Q: The target is the phosphatase NudJ: MCWTPHATVATIVERDGRFLMVEENSDGKRVFNQPAGHVEEDETIVAAAVRETLEETGWQVRPESLVGLYTYKAPSNGVTYYRFCFVATLLARGQDYRLDDDIIATHWFSRDELHERHDQLRSPLVLQCIDDYLAGRRYPLEFVTEHSALRSDPTSP

The starting nanobody is: QVQLVESGGGLVQTGGSLRLSCAASGRTLRNYVIGWFRQAPGKEREFVSSIYVKRDVTFYANSVKGRFTISRDNAKNTVYLQMNSLKAEDTAVYYCAAMGISGGSVSYALNYKYWGQGTQVTVSS

This is the structural model for those sequences.
Amino acid sequence: MCWTPHATVATIVERDGRFLMVEENSDGKRVFNQPAGHVEEDETIVAAAVRETLEETGWQVRPESLVGLYTYKAPSNGVTYYRFCFVATLLARGQDYRLDDDIIATHWFSRDELHERHDQLRSPLVLQCIDDYLAGRRYPLEFVTEHSALRSDPTSP
Amino acid sequence: QVQLVESGGGLVQTGGSLRLSCAASGRTLRNYVIGWFRQAPGKEREFVSSIYVKRDVTFYANSVKGRFTISRDNAKNTVYLQMNSLKAEDTAVYYCAAMGISGGSVSYALNYKYWGQGTQVTVSS
Repeated sequence: MCWTPHATVATIVERDGRFLMVEENSDGKRVFNQPAGHVEEDETIVAAAVRETLEETGWQVRPESLVGLYTYKAPSNGVTYYRFCFVATLLARGQDYRLDDDIIATHWFSRDELHERHDQLRSPLVLQCIDDYLAGRRYPLEFVTEHSALRSDPTSP
Repeated sequence: QVQLVESGGGLVQTGGSLRLSCAASGRTLRNYVIGWFRQAPGKEREFVSSIYVKRDVTFYANSVKGRFTISRDNAKNTVYLQMNSLKAEDTAVYYCAAMGISGGSVSYALNYKYWGQGTQVTVSS
């Protein structure tokens, strides 16, 4: 039996002092998280961030930088997550869209509003990523270097 | 790679309707953004509409909102542009194009890597 971590992405999008958040069903509870999800097979990590944000919120975004790579072992399922958290800017809002089955709604919350809801956050990483962002922590996107063998089509994410 | 073929263009009266098709071969469109662009004589290619096929996320230029509807048929690997309430200003060659989801703004033609040959739409009074 081989232990494996789960590679995930998340995006921080700030507008007017508020952060784009998703409300989702997770293990029978309604929780809040950044737009986030698993990197898929043959997908670059940056492309996963764009895809998950579009699929969960209807927003197309452009990743600008990395806030960090975070690890977290979730008590609920024992899974170790490697979370690549990006800063992104808004490009376009889809006008008709179907959200993922688990997504209840999107919200724009301030840091204080998220703090007030700390027991409803998907994990401690939700606020940690925002606080690191607010402290100015930024790495260039090139920190995540995708080897050419992963990209088989120039138009693929 | 992806090969795109437009069809359904033609001559139509002001206020009329026309449905364009963009059929794809080579790869399924599921993971692509498929866009429609148009170009009138002497003008630059302009964004009309696009769809992220996997989730039916649609985008429209302001000039066509409420009149045009983009949709898809996965079984036929085809994207459609339903054009209603046509105006003389809609006269152009219409192109379909494809880009990857992280290729940048869906409204910017240079982000699209694959293009069809175009189909003429002419709206007369």

A: Every structure and binding outcome discussed here is a computed prediction, not a measurement.

Q: Numbering sequentially along each chain, would you expect Y32→F in CDR1 to loosen the binder's hold?

A: No, the predicted hold is about the same. Tyrosine only grazes target D153 and T155, and phenylalanine only grazes P154, so the hydroxyl seems dispensable. The starting design remains the template, the best so far, on which each variant is built.

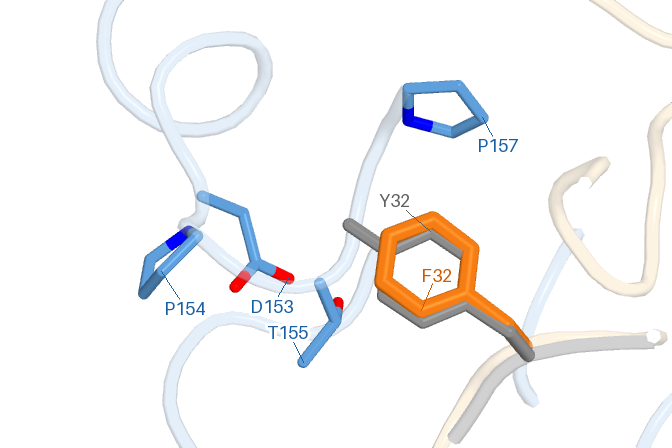
Y32→F near target D153, P154 and T155, with the old side chain gray, the new one orange and the target blue. These views use one predicted model apiece and draw its polar contacts as dashes; the text goes by what most predictions agree on, which may be fewer bonds.

Q: Is the Y52→R variant, in CDR2, worse at binding than the template?

A: Yes, it is predicted to be far worse. Tyrosine rests against target L54, while the variant has no reliable placement. A flexible, charged arginine probably suits that leucine poorly.

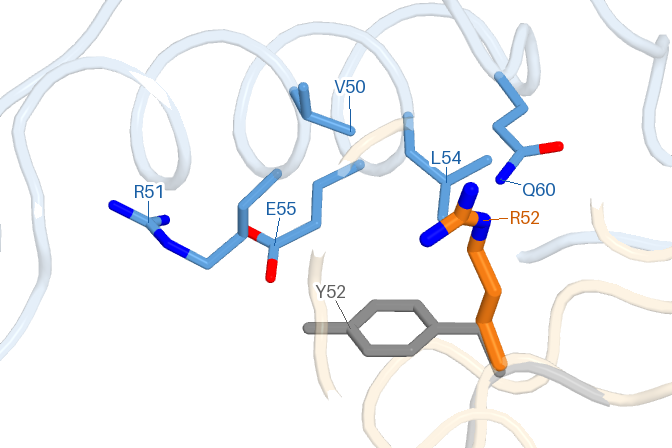
Y52→R laid onto the template's pose, near target R51, L54 and E55.

Q: How does V57→I in CDR2 affect recognition of the target?

A: Predicted recognition improves, and this becomes the template. Both side chains sit against target L54 and Y97, but isoleucine's extra carbon may fill that hydrophobic patch better.

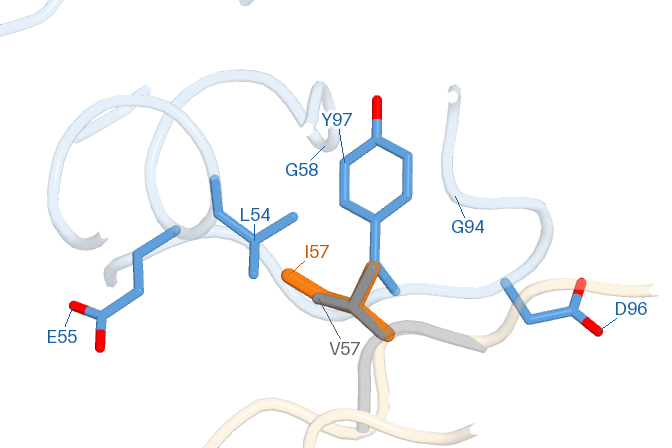
V57→I beside target L54, G94 and Y97.

Q: Predict the consequence of Y52→W for target engagement.

A: Probably much weaker engagement, with no dependable pose. In this template, the tyrosine contacts target L54 and E55 and hydrogen-bonds to E55. Tryptophan is larger and lacks the hydroxyl, so being aromatic is apparently not enough.

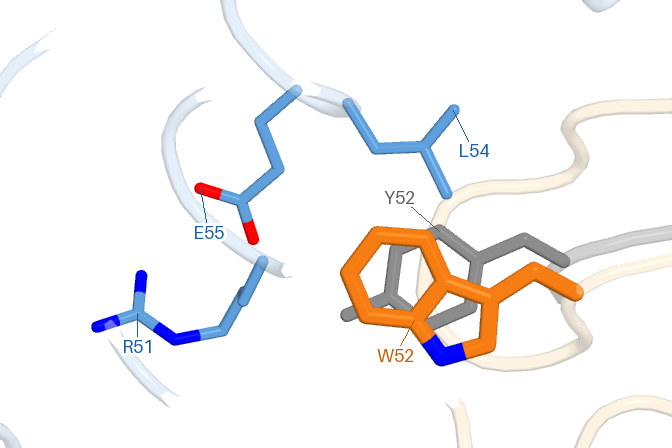
Y52→W beside target R51, L54 and E55.

Q: With R55→L in CDR2, is the complex more or less stable?

A: About equally stable in the prediction, so the template stands. Arginine forms salt bridges with target E55 and D100, whereas leucine simply lies against E55. Binder I57 also gains contact with target G94. Those bridges appear replaceable.

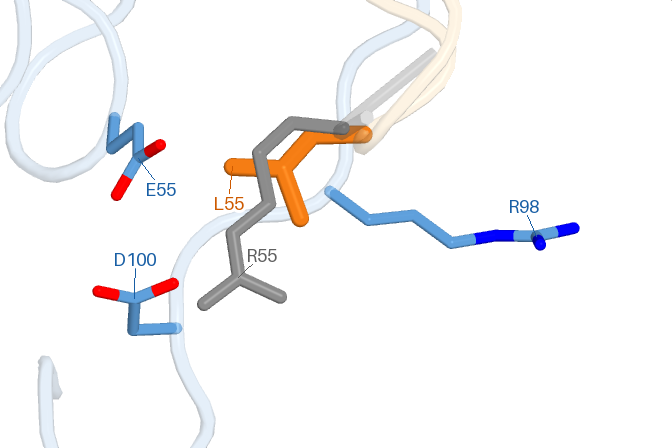
R55→L beside target E55, R98 and D100.

Q: Would you expect K113→E in CDR3 to loosen the hold?

A: No, the modelled hold is essentially unchanged. Neither residue keeps a steady contact with the target, which may be why reversing the charge matters little. Lysine stays.

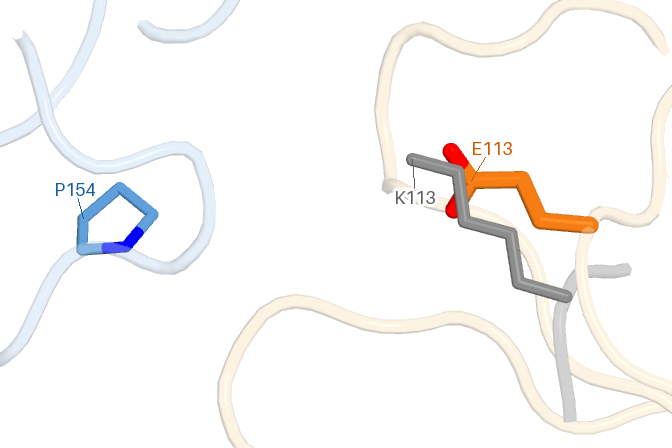
K113→E near target P154.

Q: Does the R27→T variant, in CDR1, bind worse than the template?

A: No, predicted binding is comparable. Arginine only brushes target D153 here, so little seems lost when threonine makes no lasting contact. The swap is not kept.

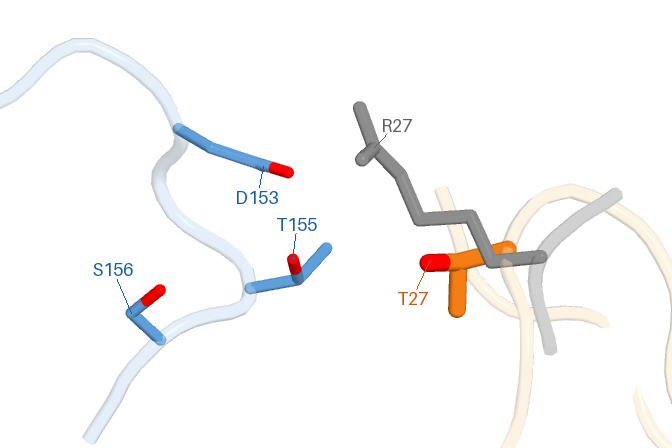
R27→T near target D153, T155 and S156.

Q: What does Y32→L/S105→Y do to recognition?

A: Computed recognition looks essentially the same, and neither swap is kept. Leucine meets target P154 and T155, where this template's Y32 has no steady partner. In CDR3, serine skims target Q60 and L91, while the new tyrosine settles against L91. The added packing brings no evident gain.

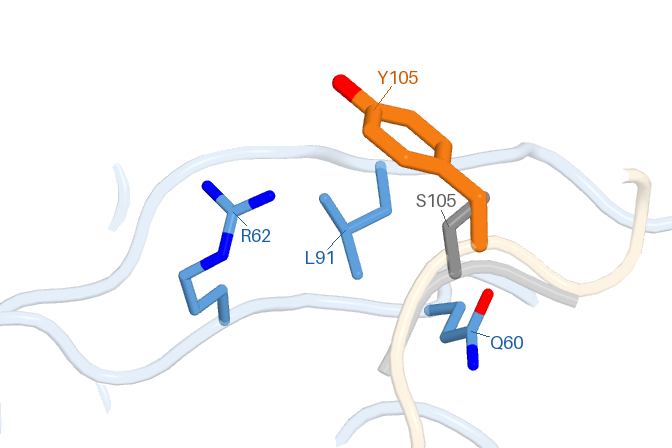
S105→Y beside target Q60, R62 and L91.

Q: Predict the consequence of I57→Y/M99→L for engagement.

A: Probably far weaker engagement, with no convincing bound arrangement. Binder I57 lies against target L54 and Y97, while M99 in CDR3 hardly reaches target Q60. Tyrosine may crowd the isoleucine's site, but the two swaps' effects cannot be separated.

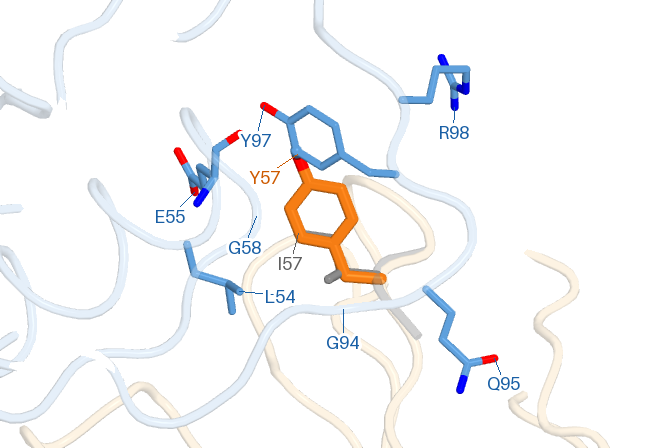
I57→Y among target L54, G94, Q95 and Y97.

Q: If R55→W goes into the binder, is the complex more or less stable?

A: It is predicted to be much less stable, and its pose is uncertain. Losing arginine's bridges to target E55 and D100 is unlikely to be the whole cause, since leucine is tolerated. The bulky, rigid indole may simply not fit.

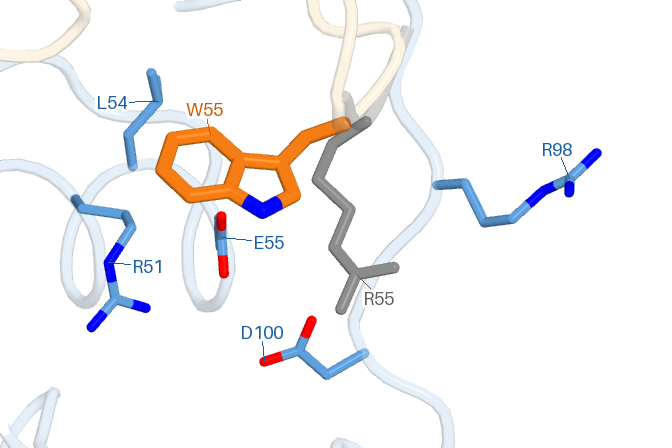
R55→W laid onto the template's pose, near target E55, R98 and D100.

Q: Would you expect I101→G in CDR3 to loosen the hold?

A: Yes, the predicted hold loosens greatly, leaving no reliable pose. Isoleucine leans on target R51 and L54. Glycine removes that nonpolar surface and may also make the loop too flexible.

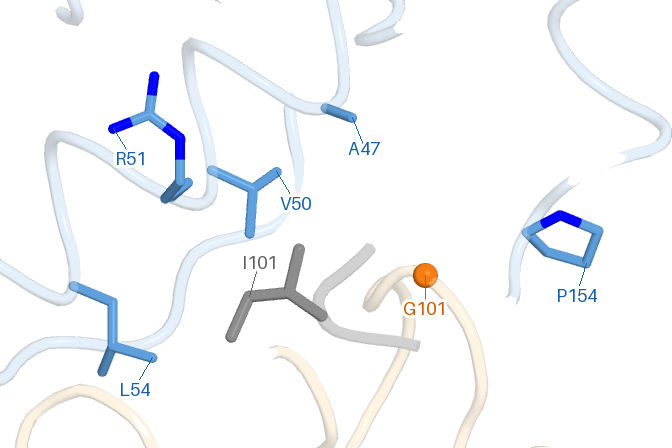
I101→G laid onto the template's pose, near target V50, R51 and L54.

Q: Is the I57→V/F59→L variant worse at binding than the template?

A: Yes, far worse by prediction, with no trustworthy placement. In the template's CDR2, I57 meets target L54 and Y97, and F59 covers target A92, R93 and G94. Valine supports a defined interface in the starting design, so losing the flat ring is a plausible cause, though no variant isolates it.

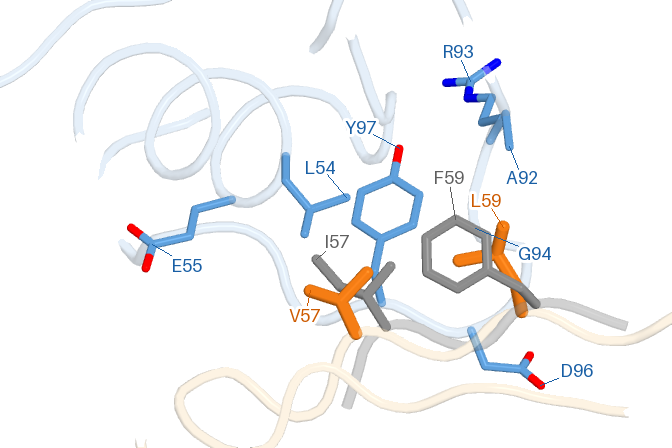
I57→V/F59→L beside target L54, A92, R93, G94 and Y97.

Q: How does K54→R in CDR2 affect recognition?

A: Modelled recognition improves, making this the template. Both residues form salt bridges with target E40 and E55, despite the positive target R51 nearby. Arginine's broad guanidinium group may span the two acids better. Binder I101 also gains a backbone hydrogen bond to target Q60.

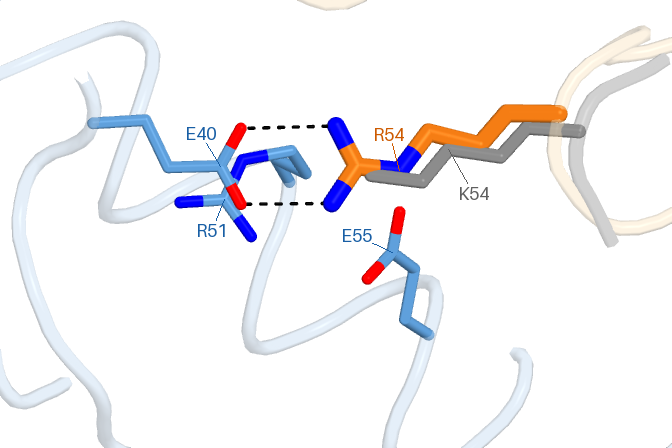
K54→R beside target E40, R51 and E55.

Q: Predict the consequence of D56→G in CDR2 for engagement.

A: Probably stronger engagement, and the swap joins the template. Aspartate grazes target D96 and Y97, glycine grazes Q95 and D96, and binder I101 loses its bond to target Q60, so the contacts do not explain the gain. Removing a negative charge near target D96, or easing the turn, might help.

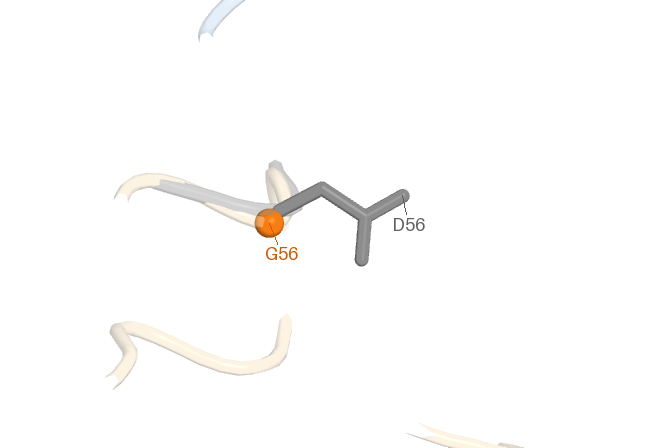
D56→G, with no target residue close enough to be drawn.

Q: With R54→H, is the complex more or less stable?

A: Much less stable, as modelled. Arginine bridges target E40 and E55, whereas the shorter, mostly neutral histidine scarcely reaches E55. Binder I101 also loses contact with target V50, and a new salt bridge from binder R27 to target D153 does not compensate. Reach and positive charge both seem important here.

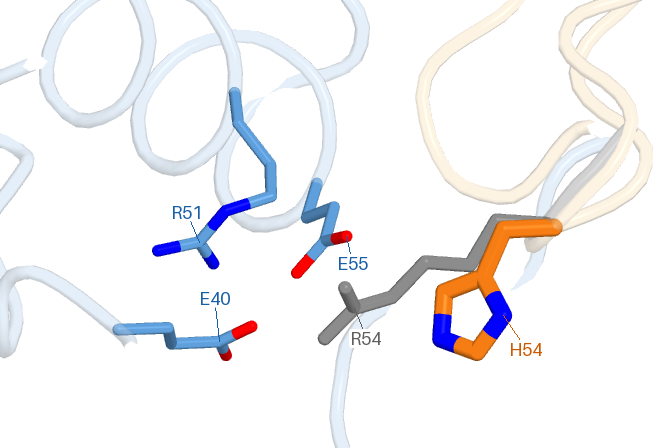
R54→H beside target E40, R51 and E55.

Q: Would you expect K113→T to loosen the hold?

A: No, the expected hold is about the same, so lysine stays. In this template it touches target P157 and hydrogen-bonds to its backbone, while threonine has no steady partner. That link to the target's tail appears to add little.

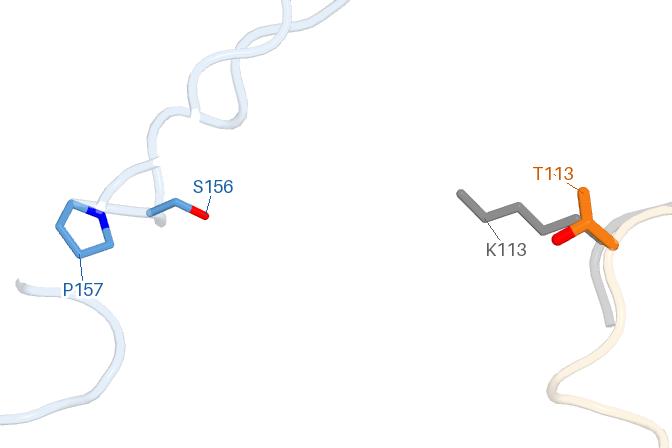
K113→T near target S156 and P157.

Q: Does the S102→A/N111→S variant, in CDR3, bind worse than the template?

A: No, it is predicted to bind better, and both swaps are kept. Alanine, like serine, nestles against target A47 and V50, while binder position 111 has no consistent contact either way. Dropping a hydroxyl may suit that nonpolar patch, but neither swap can be credited alone.

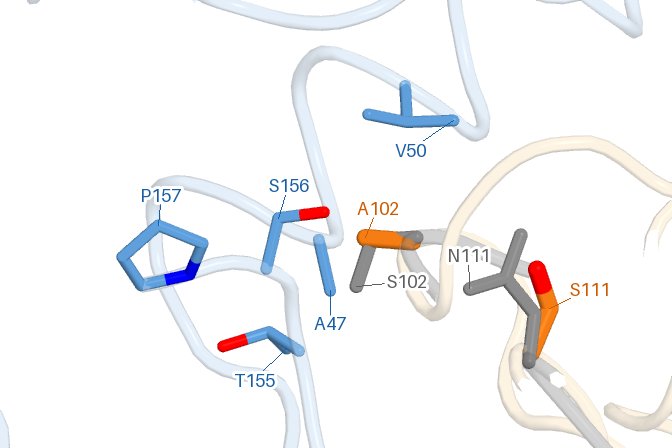
S102→A/N111→S with target A47, V50 and T155 to P157.

Q: Which design is best overall?

A: The one carrying K54→R/D56→G/V57→I/S102→A/N111→S, which has a confidently modelled interface and is predicted to bind far better than the start: QVQLVESGGGLVQTGGSLRLSCAASGRTLRNYVIGWFRQAPGKEREFVSSIYVRRGITFYANSVKGRFTISRDNAKNTVYLQMNSLKAEDTAVYYCAAMGIAGGSVSYALSYKYWGQGTQVTVSS

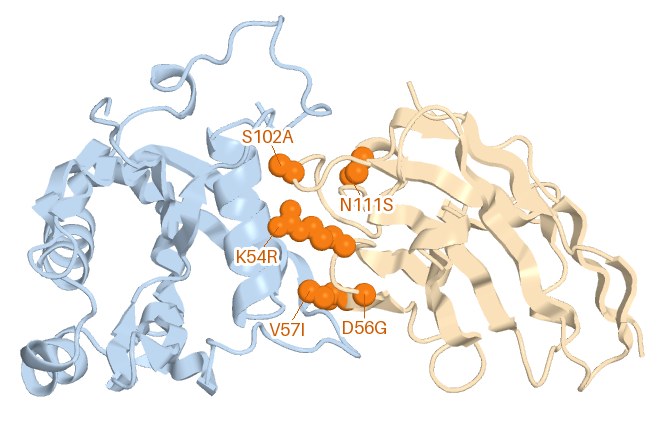
The whole final complex, with the target pale blue, the binder pale orange and the changed side chains as orange spheres.

Q: What does this target want from a binder?

A: The predictions favor an interface carried by CDR2 and CDR3. Binder position 54 needs a long, positive side chain, preferably arginine, for target E40 and E55. Binder Y52, I57 and I101 gather around target L54, with the tyrosine also hydrogen-bonding to E55. Binder F59 lays its ring over target A92 to G94, and the small A102 meets target A47 and V50. Glycine is favored over aspartate at binder position 56. Hydrogen bonds from binder T58 to target Q95 and D96, and from the backbones of binder G104 and V106 to target Q60, also feature, though no swap probes them.

The predictions disfavor arginine or tryptophan at binder position 52, histidine at 54, tryptophan at 55 and glycine at 101, along with the pairs I57→Y/M99→L and I57→V/F59→L. The swaps at binder positions 27, 32 and 113, near the target's tail, make little predicted difference.